# Fitting a minibinder to a RiboL-PSP-HEPN protein

How does a small helical protein cover an oily surface bordered by charges? That is the problem posed by this site on a RiboL-PSP-HEPN domain-containing protein from Chryseobacterium. Isoleucines and aromatic rings lie beside acidic and amide side chains, and burying those polar groups without partners generally carries a cost.

Target sequence: MLPIDIFKIINSDEYNNLNNYLISIENFLNIELKKISDNQEKLTGVQENVENNNYSNEIELFNEWRYYYGTVFTSNFRITLLSLIISSLENILKDICYQYKIIKYSSFDINDLKGNSDIEKAKVYLTKVSNKNIGKIPKWSEINDYKFIRNKFIHQNGRVSSKSSDVAQLRTISAKYQGIKLFEKNDEIRIWISDKIFCKNALNDSYSFISNLIDALRDDQ

Starting binder, 88 residues: SRAYRRRRSEALFALADELERVPIPKSEEEVDELADRLAERYREELGDEIVGFFRRLARAVLAIALESGSRDEEVVRAIRAYAELVGR

In silico complex, binder last:
Amino acid sequence: MLPIDIFKIINSDEYNNLNNYLISIENFLNIELKKISDNQEKLTGVQENVENNNYSNEIELFNEWRYYYGTVFTSNFRITLLSLIISSLENILKDICYQYKIIKYSSFDINDLKGNSDIEKAKVYLTKVSNKNIGKIPKWSEINDYKFIRNKFIHQNGRVSSKSSDVAQLRTISAKYQGIKLFEKNDEIRIWISDKIFCKNALNDSYSFISNLIDALRDDQ
Amino acid sequence: SRAYRRRRSEALFALADELERVPIPKSEEEVDELADRLAERYREELGDEIVGFFRRLARAVLAIALESGSRDEEVVRAIRAYAELVGR
Repeated sequence: MLPIDIFKIINSDEYNNLNNYLISIENFLNIELKKISDNQEKLTGVQENVENNNYSNEIELFNEWRYYYGTVFTSNFRITLLSLIISSLENILKDICYQYKIIKYSSFDINDLKGNSDIEKAKVYLTKVSNKNIGKIPKWSEINDYKFIRNKFIHQNGRVSSKSSDVAQLRTISAKYQGIKLFEKNDEIRIWISDKIFCKNALNDSYSFISNLIDALRDDQ
Repeated sequence: SRAYRRRRSEALFALADELERVPIPKSEEEVDELADRLAERYREELGDEIVGFFRRLARAVLAIALESGSRDEEVVRAIRAYAELVGR
């Protein structure tokens, strides 16, 4: 095991933790939705009474809880998970860059870089101190797409003006990936993570990118 | 600076020694508690970013020990090899 392989161990641990989180919470939310649906079927299976106010109020309560568990909680979880996936990726990249500086005896430090993101700083840094084109490492394009989406949720609450210069990139991402949708209303585009597959793919692509990066850097050692 | 690199190398060797000595964790809670405790020792000397790295490394090693029920000597040896490179 080469010294750089310690980052593969970290990458695997982070993946396992986030994957377990994804599976556990998605399953919990599905189970709660099923409970709500089963209880509502029991009430509607009893039979209609046109004048029964209690049935109307109970149906509205079930619809409200279905909305919370099926839309609000699920969407908030997926946004949170996407943020955790990208943060994990950024931390591992920062770890690699700091340790690679020491190995290469570079006077150049990732903390000396101008830039607003650890992914951008890591690309600039590693391009300068290695013979590797980071933009050609498999999944580079994908991790930047996931980061772009995460940033829209963090800074803009998942809402983009339809006149924004970001619209073209947003539409391209929506067409490229499963489990993400765009809703257009009132000169505004709203991003919705509509299926667990979006975060699952983000997690797998982030894992693969770091693994491919480590393999490329082993060749430079 | 050379002094910083030497302190960082010494800390990595100490971390490897501690990972070989701590009891094998019996739960994810123990993994997290041990990783936090082992990494926190270095915050004052080496700074917050190193503590984050040491915690992630220690947690990953302890998680392997939890899953397998034994220490992974190859992983600890890799940490020592890395510590040696850092100190050169």

Every structure and every verdict on binding here is a prediction from modeling, not a measurement. Each candidate carries mutations in the binder and is compared with the parent sequence, the best design up to that point.

## R5F and F53D

What happens with R5F in helix 1 and F53D in helix 3? The candidate comes out far behind in the prediction. In the parent, R5 rests against target I102 and Y105, and F53 against target F7, I10 and D95. The candidate cannot be placed reliably. An acid facing oily residues and another acid is a plausible culprit, but either mutation could contribute.

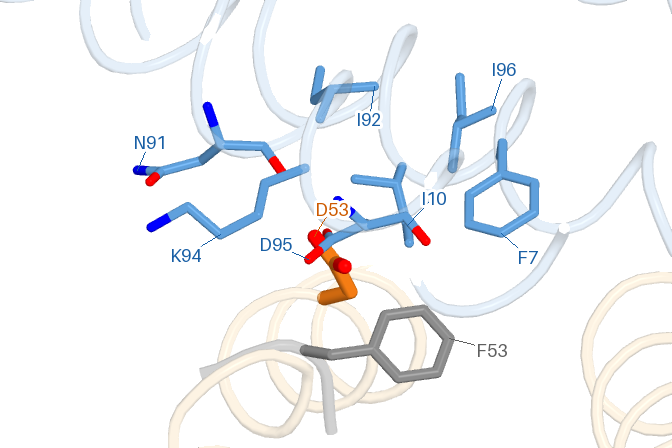
F53D, overlaid on the parent's pose near target F7, I10 and D95, with the old side chain gray, the new one orange and target residues blue. Each close-up shows one of several predicted models, with close polar atoms joined by dashes; the text counts only contacts that most of the models share.

## E49Y and I79F

Does adding rings, through E49Y in helix 3 and I79F in helix 4, help? The calculation strongly disfavors the pair. E49 only grazes target N111, whereas Y49 hydrogen-bonds to target D95 and leans on Y98. Position 79 just brushes target I6 either way. The binder also moves, so the new contacts may come at the expense of the overall fit.

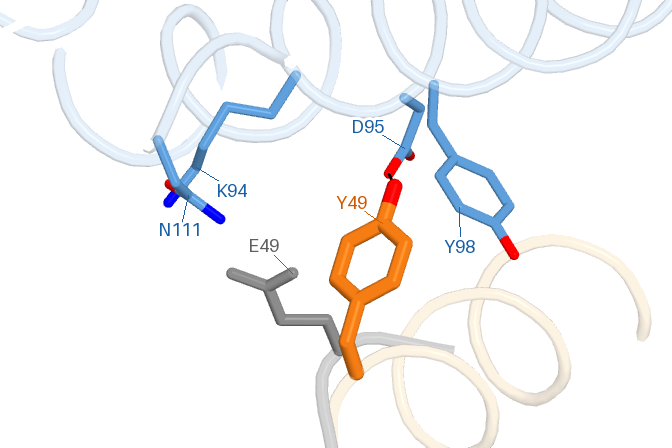
E49Y beside target K94, D95, Y98 and N111.

## E74F

What about E74F alone, in helix 4? It is expected to reduce affinity sharply. E74 lies against target M1, and a ring might seem a natural partner for methionine, yet no dependable bound arrangement emerges. That single contact does not explain so large an effect.

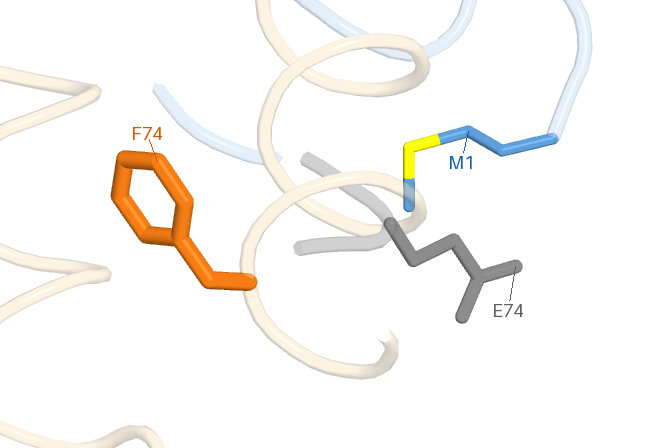
E74F, overlaid on the parent's pose beside target M1.

## F53D and E74S

How does F53D fare alongside E74S? This candidate scores far below the parent. It replaces the ring that meets target F7, I10 and D95 and shortens the side chain that meets target M1, and its placement is uncertain. Suspicion again falls on aspartate, though it has not been separated from its companion.

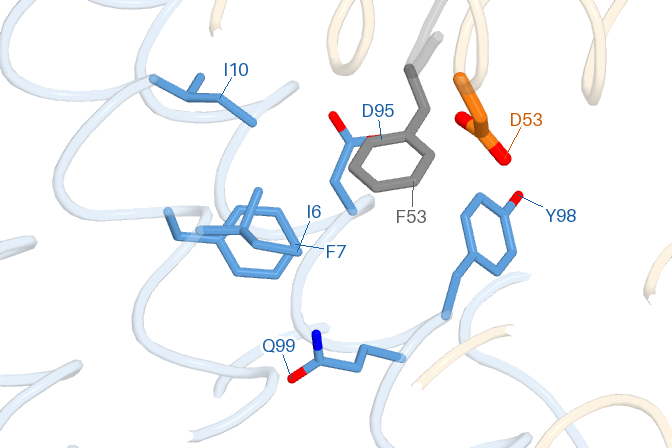
F53D with target I6, F7, I10, D95, Y98 and Q99.

## R8D and L57A

Can the binder take R8D in helix 1 with L57A in helix 3? The prediction is essentially unchanged, and the parent stays. R8 skims target Y98 and I102, while D8 hydrogen-bonds to Y98. Position 57 trades target I10 for I6. As the binder resettles, its R56 reaches target I10 and its A78 and I79 meet I6, perhaps compensating for the smaller side chain.

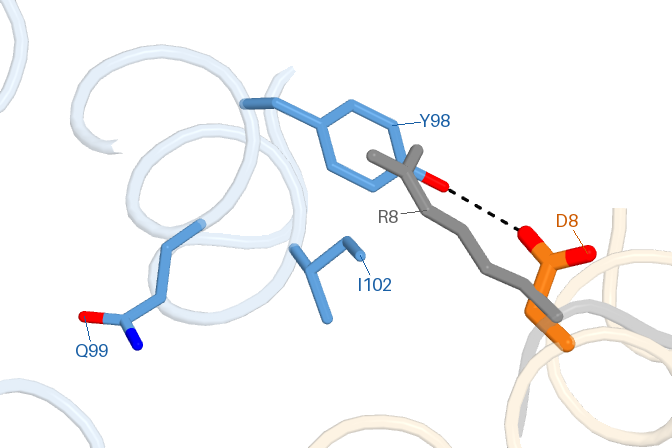
R8D near target Y98, Q99 and I102.

## Y82F

What does removing a hydroxyl, with Y82F in helix 4, do? It is expected to enhance affinity, and this candidate becomes the parent. F82 keeps tyrosine's contacts with target P3, I6 and Q99 and adds F7, while binder R56 gains target I10. The likely lesson is that a plain ring settles better into these largely nonpolar surroundings, with no hydroxyl to satisfy.

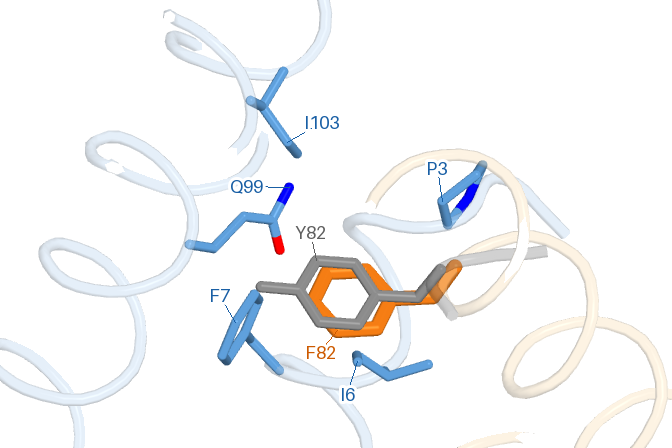
Y82F among target P3, I6, F7, Q99 and I103.

## E28K and R59S

Where do E28K in helix 2 and R59S in helix 3 leave the design? They put it far behind in the prediction. R59 forms a salt bridge with target D13 and a hydrogen bond with N17, which binder E28 also grazes. Neither replacement keeps a lasting contact. Losing arginine's polar partners is the likelier cause, although the mutations arrive together.

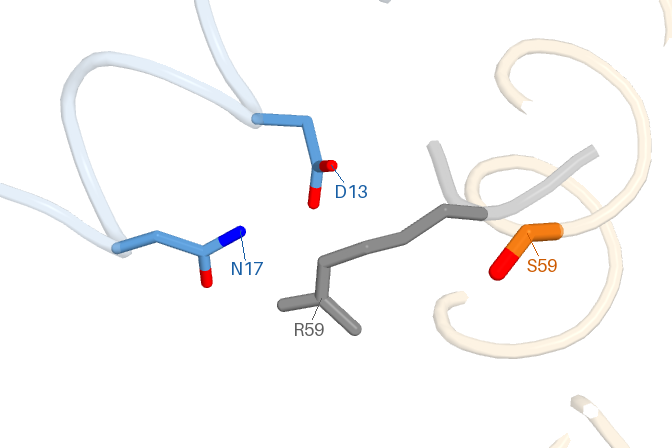
R59S opposite target D13 and N17.

## R5P

How does helix 1 respond to R5P? The mutation is computed to be highly unfavorable. R5 lies along target I102 and Y105 and hydrogen-bonds to the I102 backbone; proline keeps none of this. Binder R56 also loses target I10, F82 loses F7, and E49 approaches the like-charged target D109. Both the missing side chain and proline's tendency to disturb helices may matter.

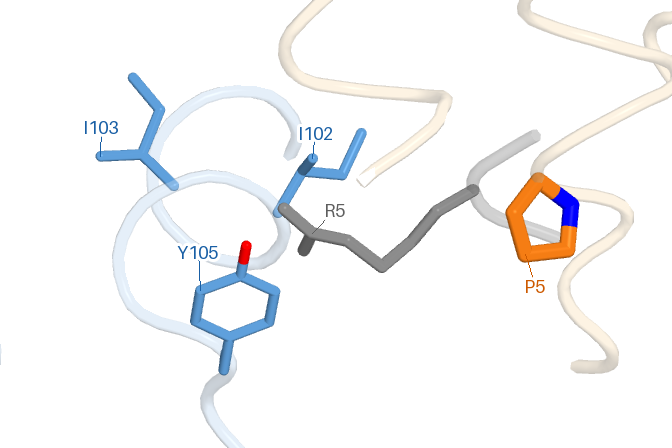
R5P near target I102, I103 and Y105.

## F53M

Is F53M, which keeps the position hydrophobic, an even exchange? It scores far below the parent. M53 retains target F7 and D95 and picks up Y98, but lets go of I6 and I10. Binder R8 and I50 also gain target Y98, while R5 loses I102 and F82 loses P3 and F7. Greasiness alone seems insufficient: the broad, rigid ring probably helps seat the surrounding interface.

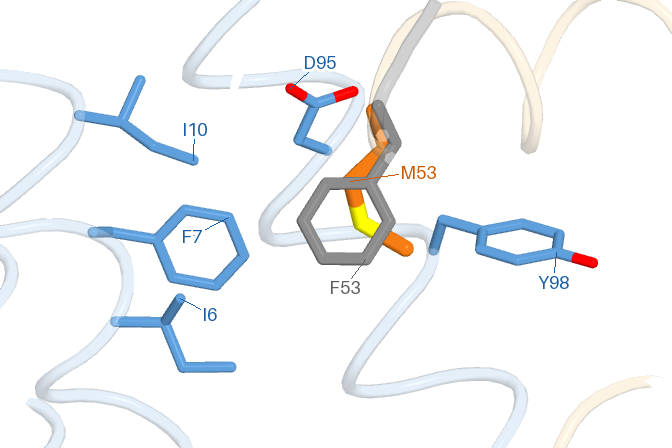
F53M with target I6, F7, I10, D95 and Y98.

## R8Q and D36R

What follows from R8Q in helix 1 with D36R in helix 2? The pair comes out ahead in the prediction, and both join Y82F in the parent sequence. R8 rests on target I102, whereas Q8 hydrogen-bonds to Q99, a natural pairing of amides. Binder V86 loses target I102, and position 36 makes no persistent contact before or after. The new bond is an appealing explanation, but an indirect effect of D36R remains possible.

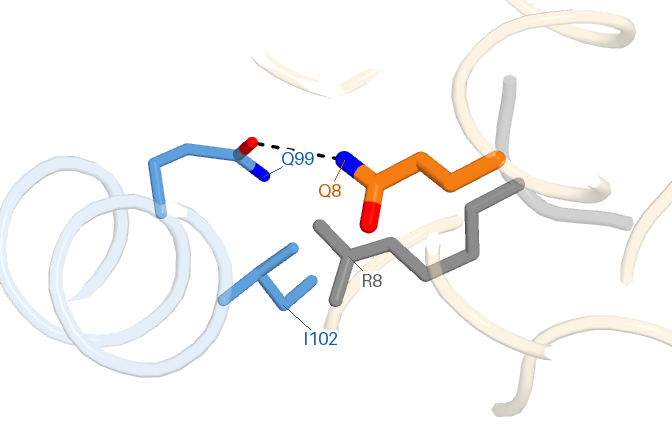
R8Q beside target Q99 and I102.

## A60N

Is there room for A60N in helix 3? The calculation disfavors it heavily. A60 sits against target I9 and D13, and with asparagine the complex cannot be modeled with confidence. The helices probably approach too closely here for a larger, polar group.

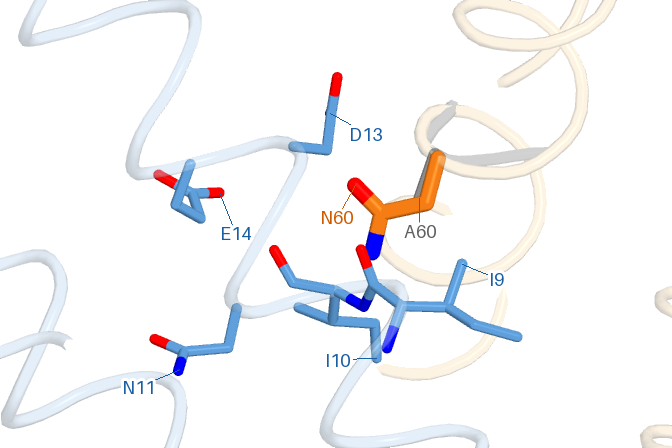
A60N, overlaid on the parent's pose near target I9, I10, D13 and E14.

## F13R

Does F13R in the binder's helix 1 matter? The candidate scores level with the parent and is not adopted. Neither side chain engages the target consistently, which may be why so drastic a chemical change has little effect. Binder V86 regains target I102 without apparent benefit.

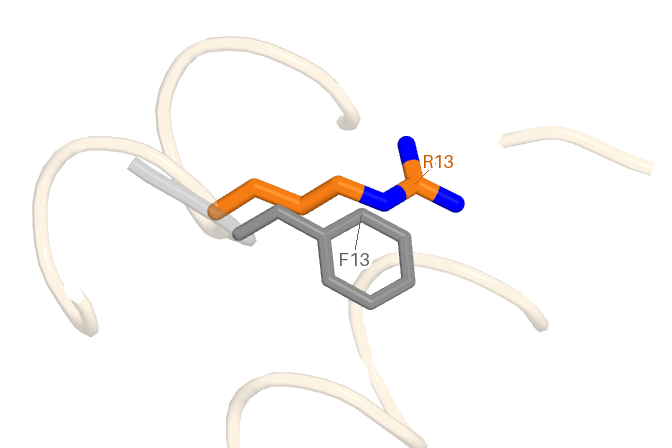
F13R, with no target residue near enough to be drawn.

## F53L and A78R

What comes of F53L in helix 3 with A78R in helix 4? The pair is expected to reduce affinity greatly. F53 spans target I6, F7, I10, D95 and Q99, but leucine keeps only D95. Position 78 meets target M1 in both designs. The binder shifts, its Q8 and R59 lose their hydrogen bonds to target Q99 and N17, and its E74 leaves M1. As with methionine, the missing ring is a likely cause, though the bulkier R78 may share the blame.

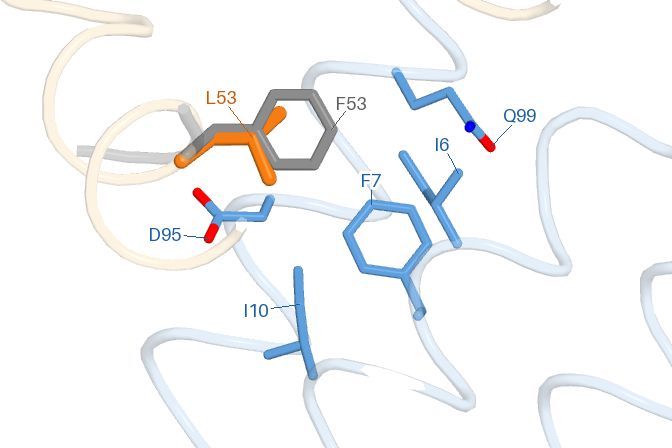
F53L with target I6, F7, I10, D95 and Q99.

## A63D

What does A63D do in helix 3? Predicted affinity hardly moves, so the parent is kept. A63 only brushes target D13. Aspartate presses against that fellow acid and hydrogen-bonds to target N17, while binder R59 loses its own bond to N17. The gains and costs appear to cancel.

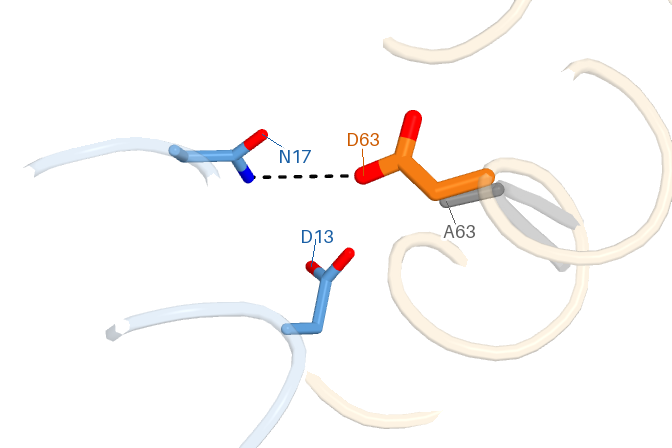
A63D beside target D13 and N17.

## E49R and I79V

How do E49R in helix 3 and I79V in helix 4 compare with the parent? They are computed to be neutral and are not carried forward. E49 skims target Y98, while R49 lies against it and makes a hydrogen bond. Position 79 still only grazes target I6, and binder A60 gains target I10. The new contact with Y98 may be too peripheral to count for much.

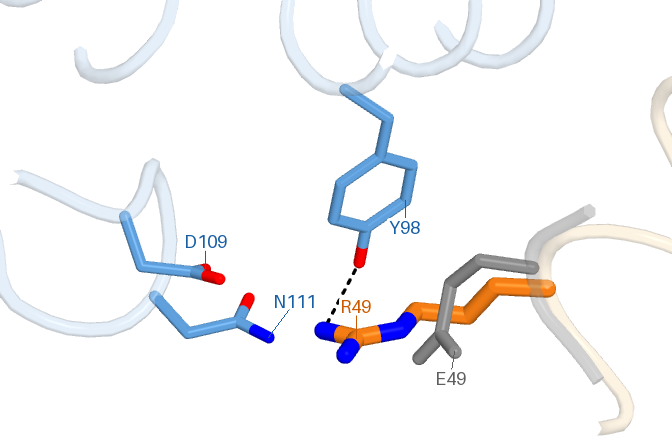
E49R near target Y98, D109 and N111.

## E49R and E67Q

And if E49R is paired with E67Q, also in helix 3? The calculation finds little difference, and the parent stands. R49 again rests on target Y98, this time without the hydrogen bond, and position 67 has no regular partner on the target in either form. Arginine at 49 seems tolerated but unrewarded.

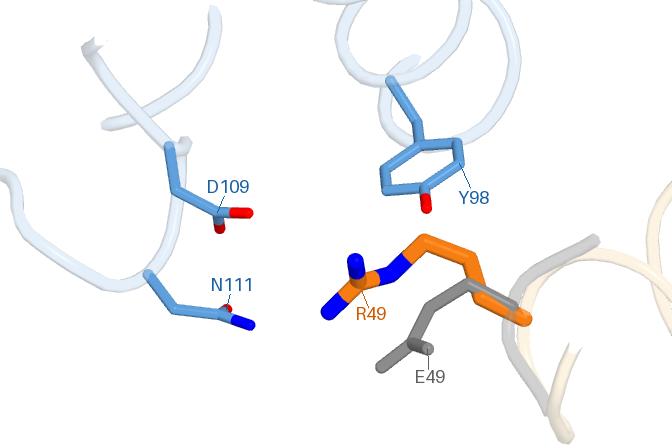
E49R alongside target Y98, D109 and N111.

## R5L and F82I

What is the effect of R5L in helix 1 with F82I in helix 4? The candidate falls far behind in the prediction. In the parent, R5 lies on target I102 and Y105 and hydrogen-bonds to Y105, while F82 reaches target P3, I6, F7, Q99 and I103. The binder now relocates, with L5 brushing target N17 and I82 meeting target F28. Binder Q8 and F53 lose target Q99, and L85 loses I103. Removing two anchors probably frees the binder to move, though their shares cannot be separated.

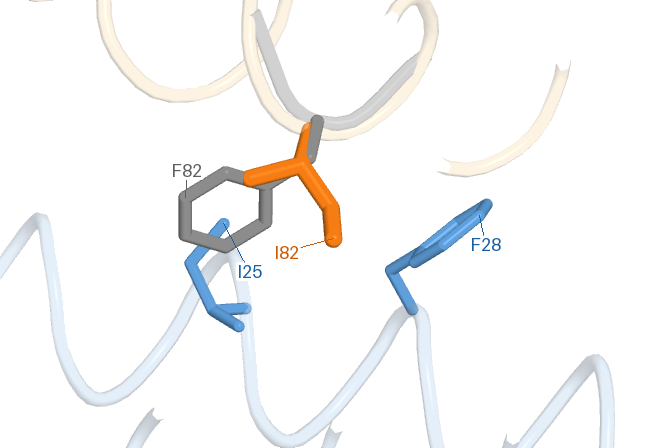
F82I near target I25 and F28, with the old binder overlaid on the new pose.

## R88Q

Does R88Q, in the loop that ends the binder, make a difference? It scores on a par with the parent and is left out. Both residues hydrogen-bond to target Y105 through the backbone, which plausibly makes the side chain unimportant.

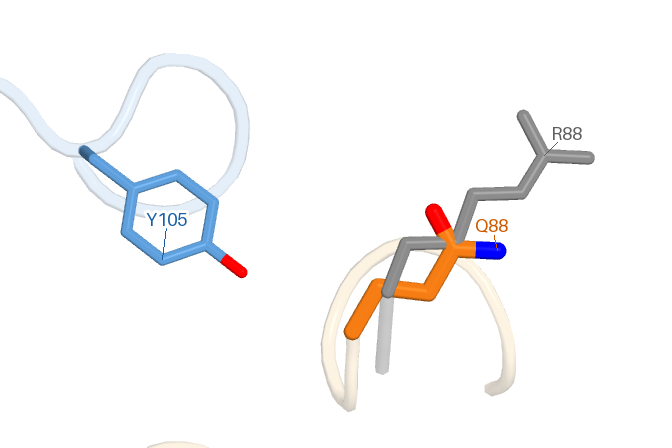
R88Q beside target Y105.

## What the predictions favor at this site

The best design carries R8Q, D36R and Y82F. It comes out ahead of the starting binder in the prediction, and its interface is modeled with confidence.

Final sequence: SRAYRRRQSEALFALADELERVPIPKSEEEVDELARRLAERYREELGDEIVGFFRRLARAVLAIALESGSRDEEVVRAIRAFAELVGR

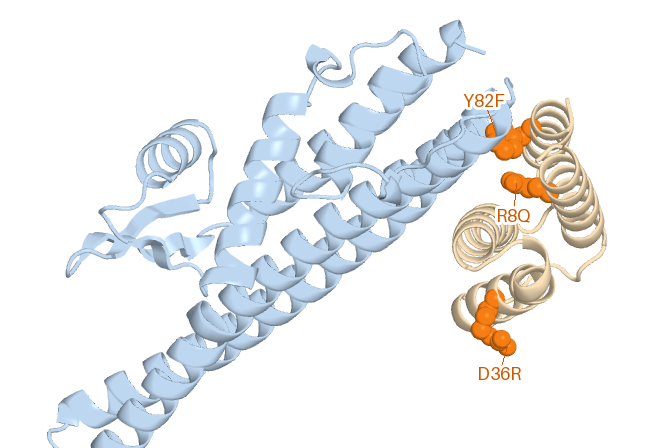
The whole final complex, with the target pale blue, the binder pale orange and the side chains that differ from the start as orange spheres.

So what does this target want? At the center, the predictions favor phenylalanine at binder positions 53 and 82, together covering target P3, I6, F7, I10 and I103. Position 82 does better without a hydroxyl, and position 60 appears to need a small side chain such as alanine against target I9 and D13.

Around that core, the favored design uses long polar side chains with definite partners. Binder R5 meets target I102 and Y105, R56 pairs with D95, and R59 with D13 and N17. Binder Q8 bonds to target Q99, although its benefit is seen only together with D36R. Positions 13, 63, 67 and 88 look more forgiving.

The calculations argue against replacing either central ring with an aliphatic side chain, putting an acid at 53, or giving up the arginines at 5 and 59, though several of these changes appear only in pairs. Proline at 5, asparagine at 60 and phenylalanine at 74 are each strongly disfavored alone. Extra contacts at the rim are not enough for a predicted gain, especially if they unsettle the aromatic core.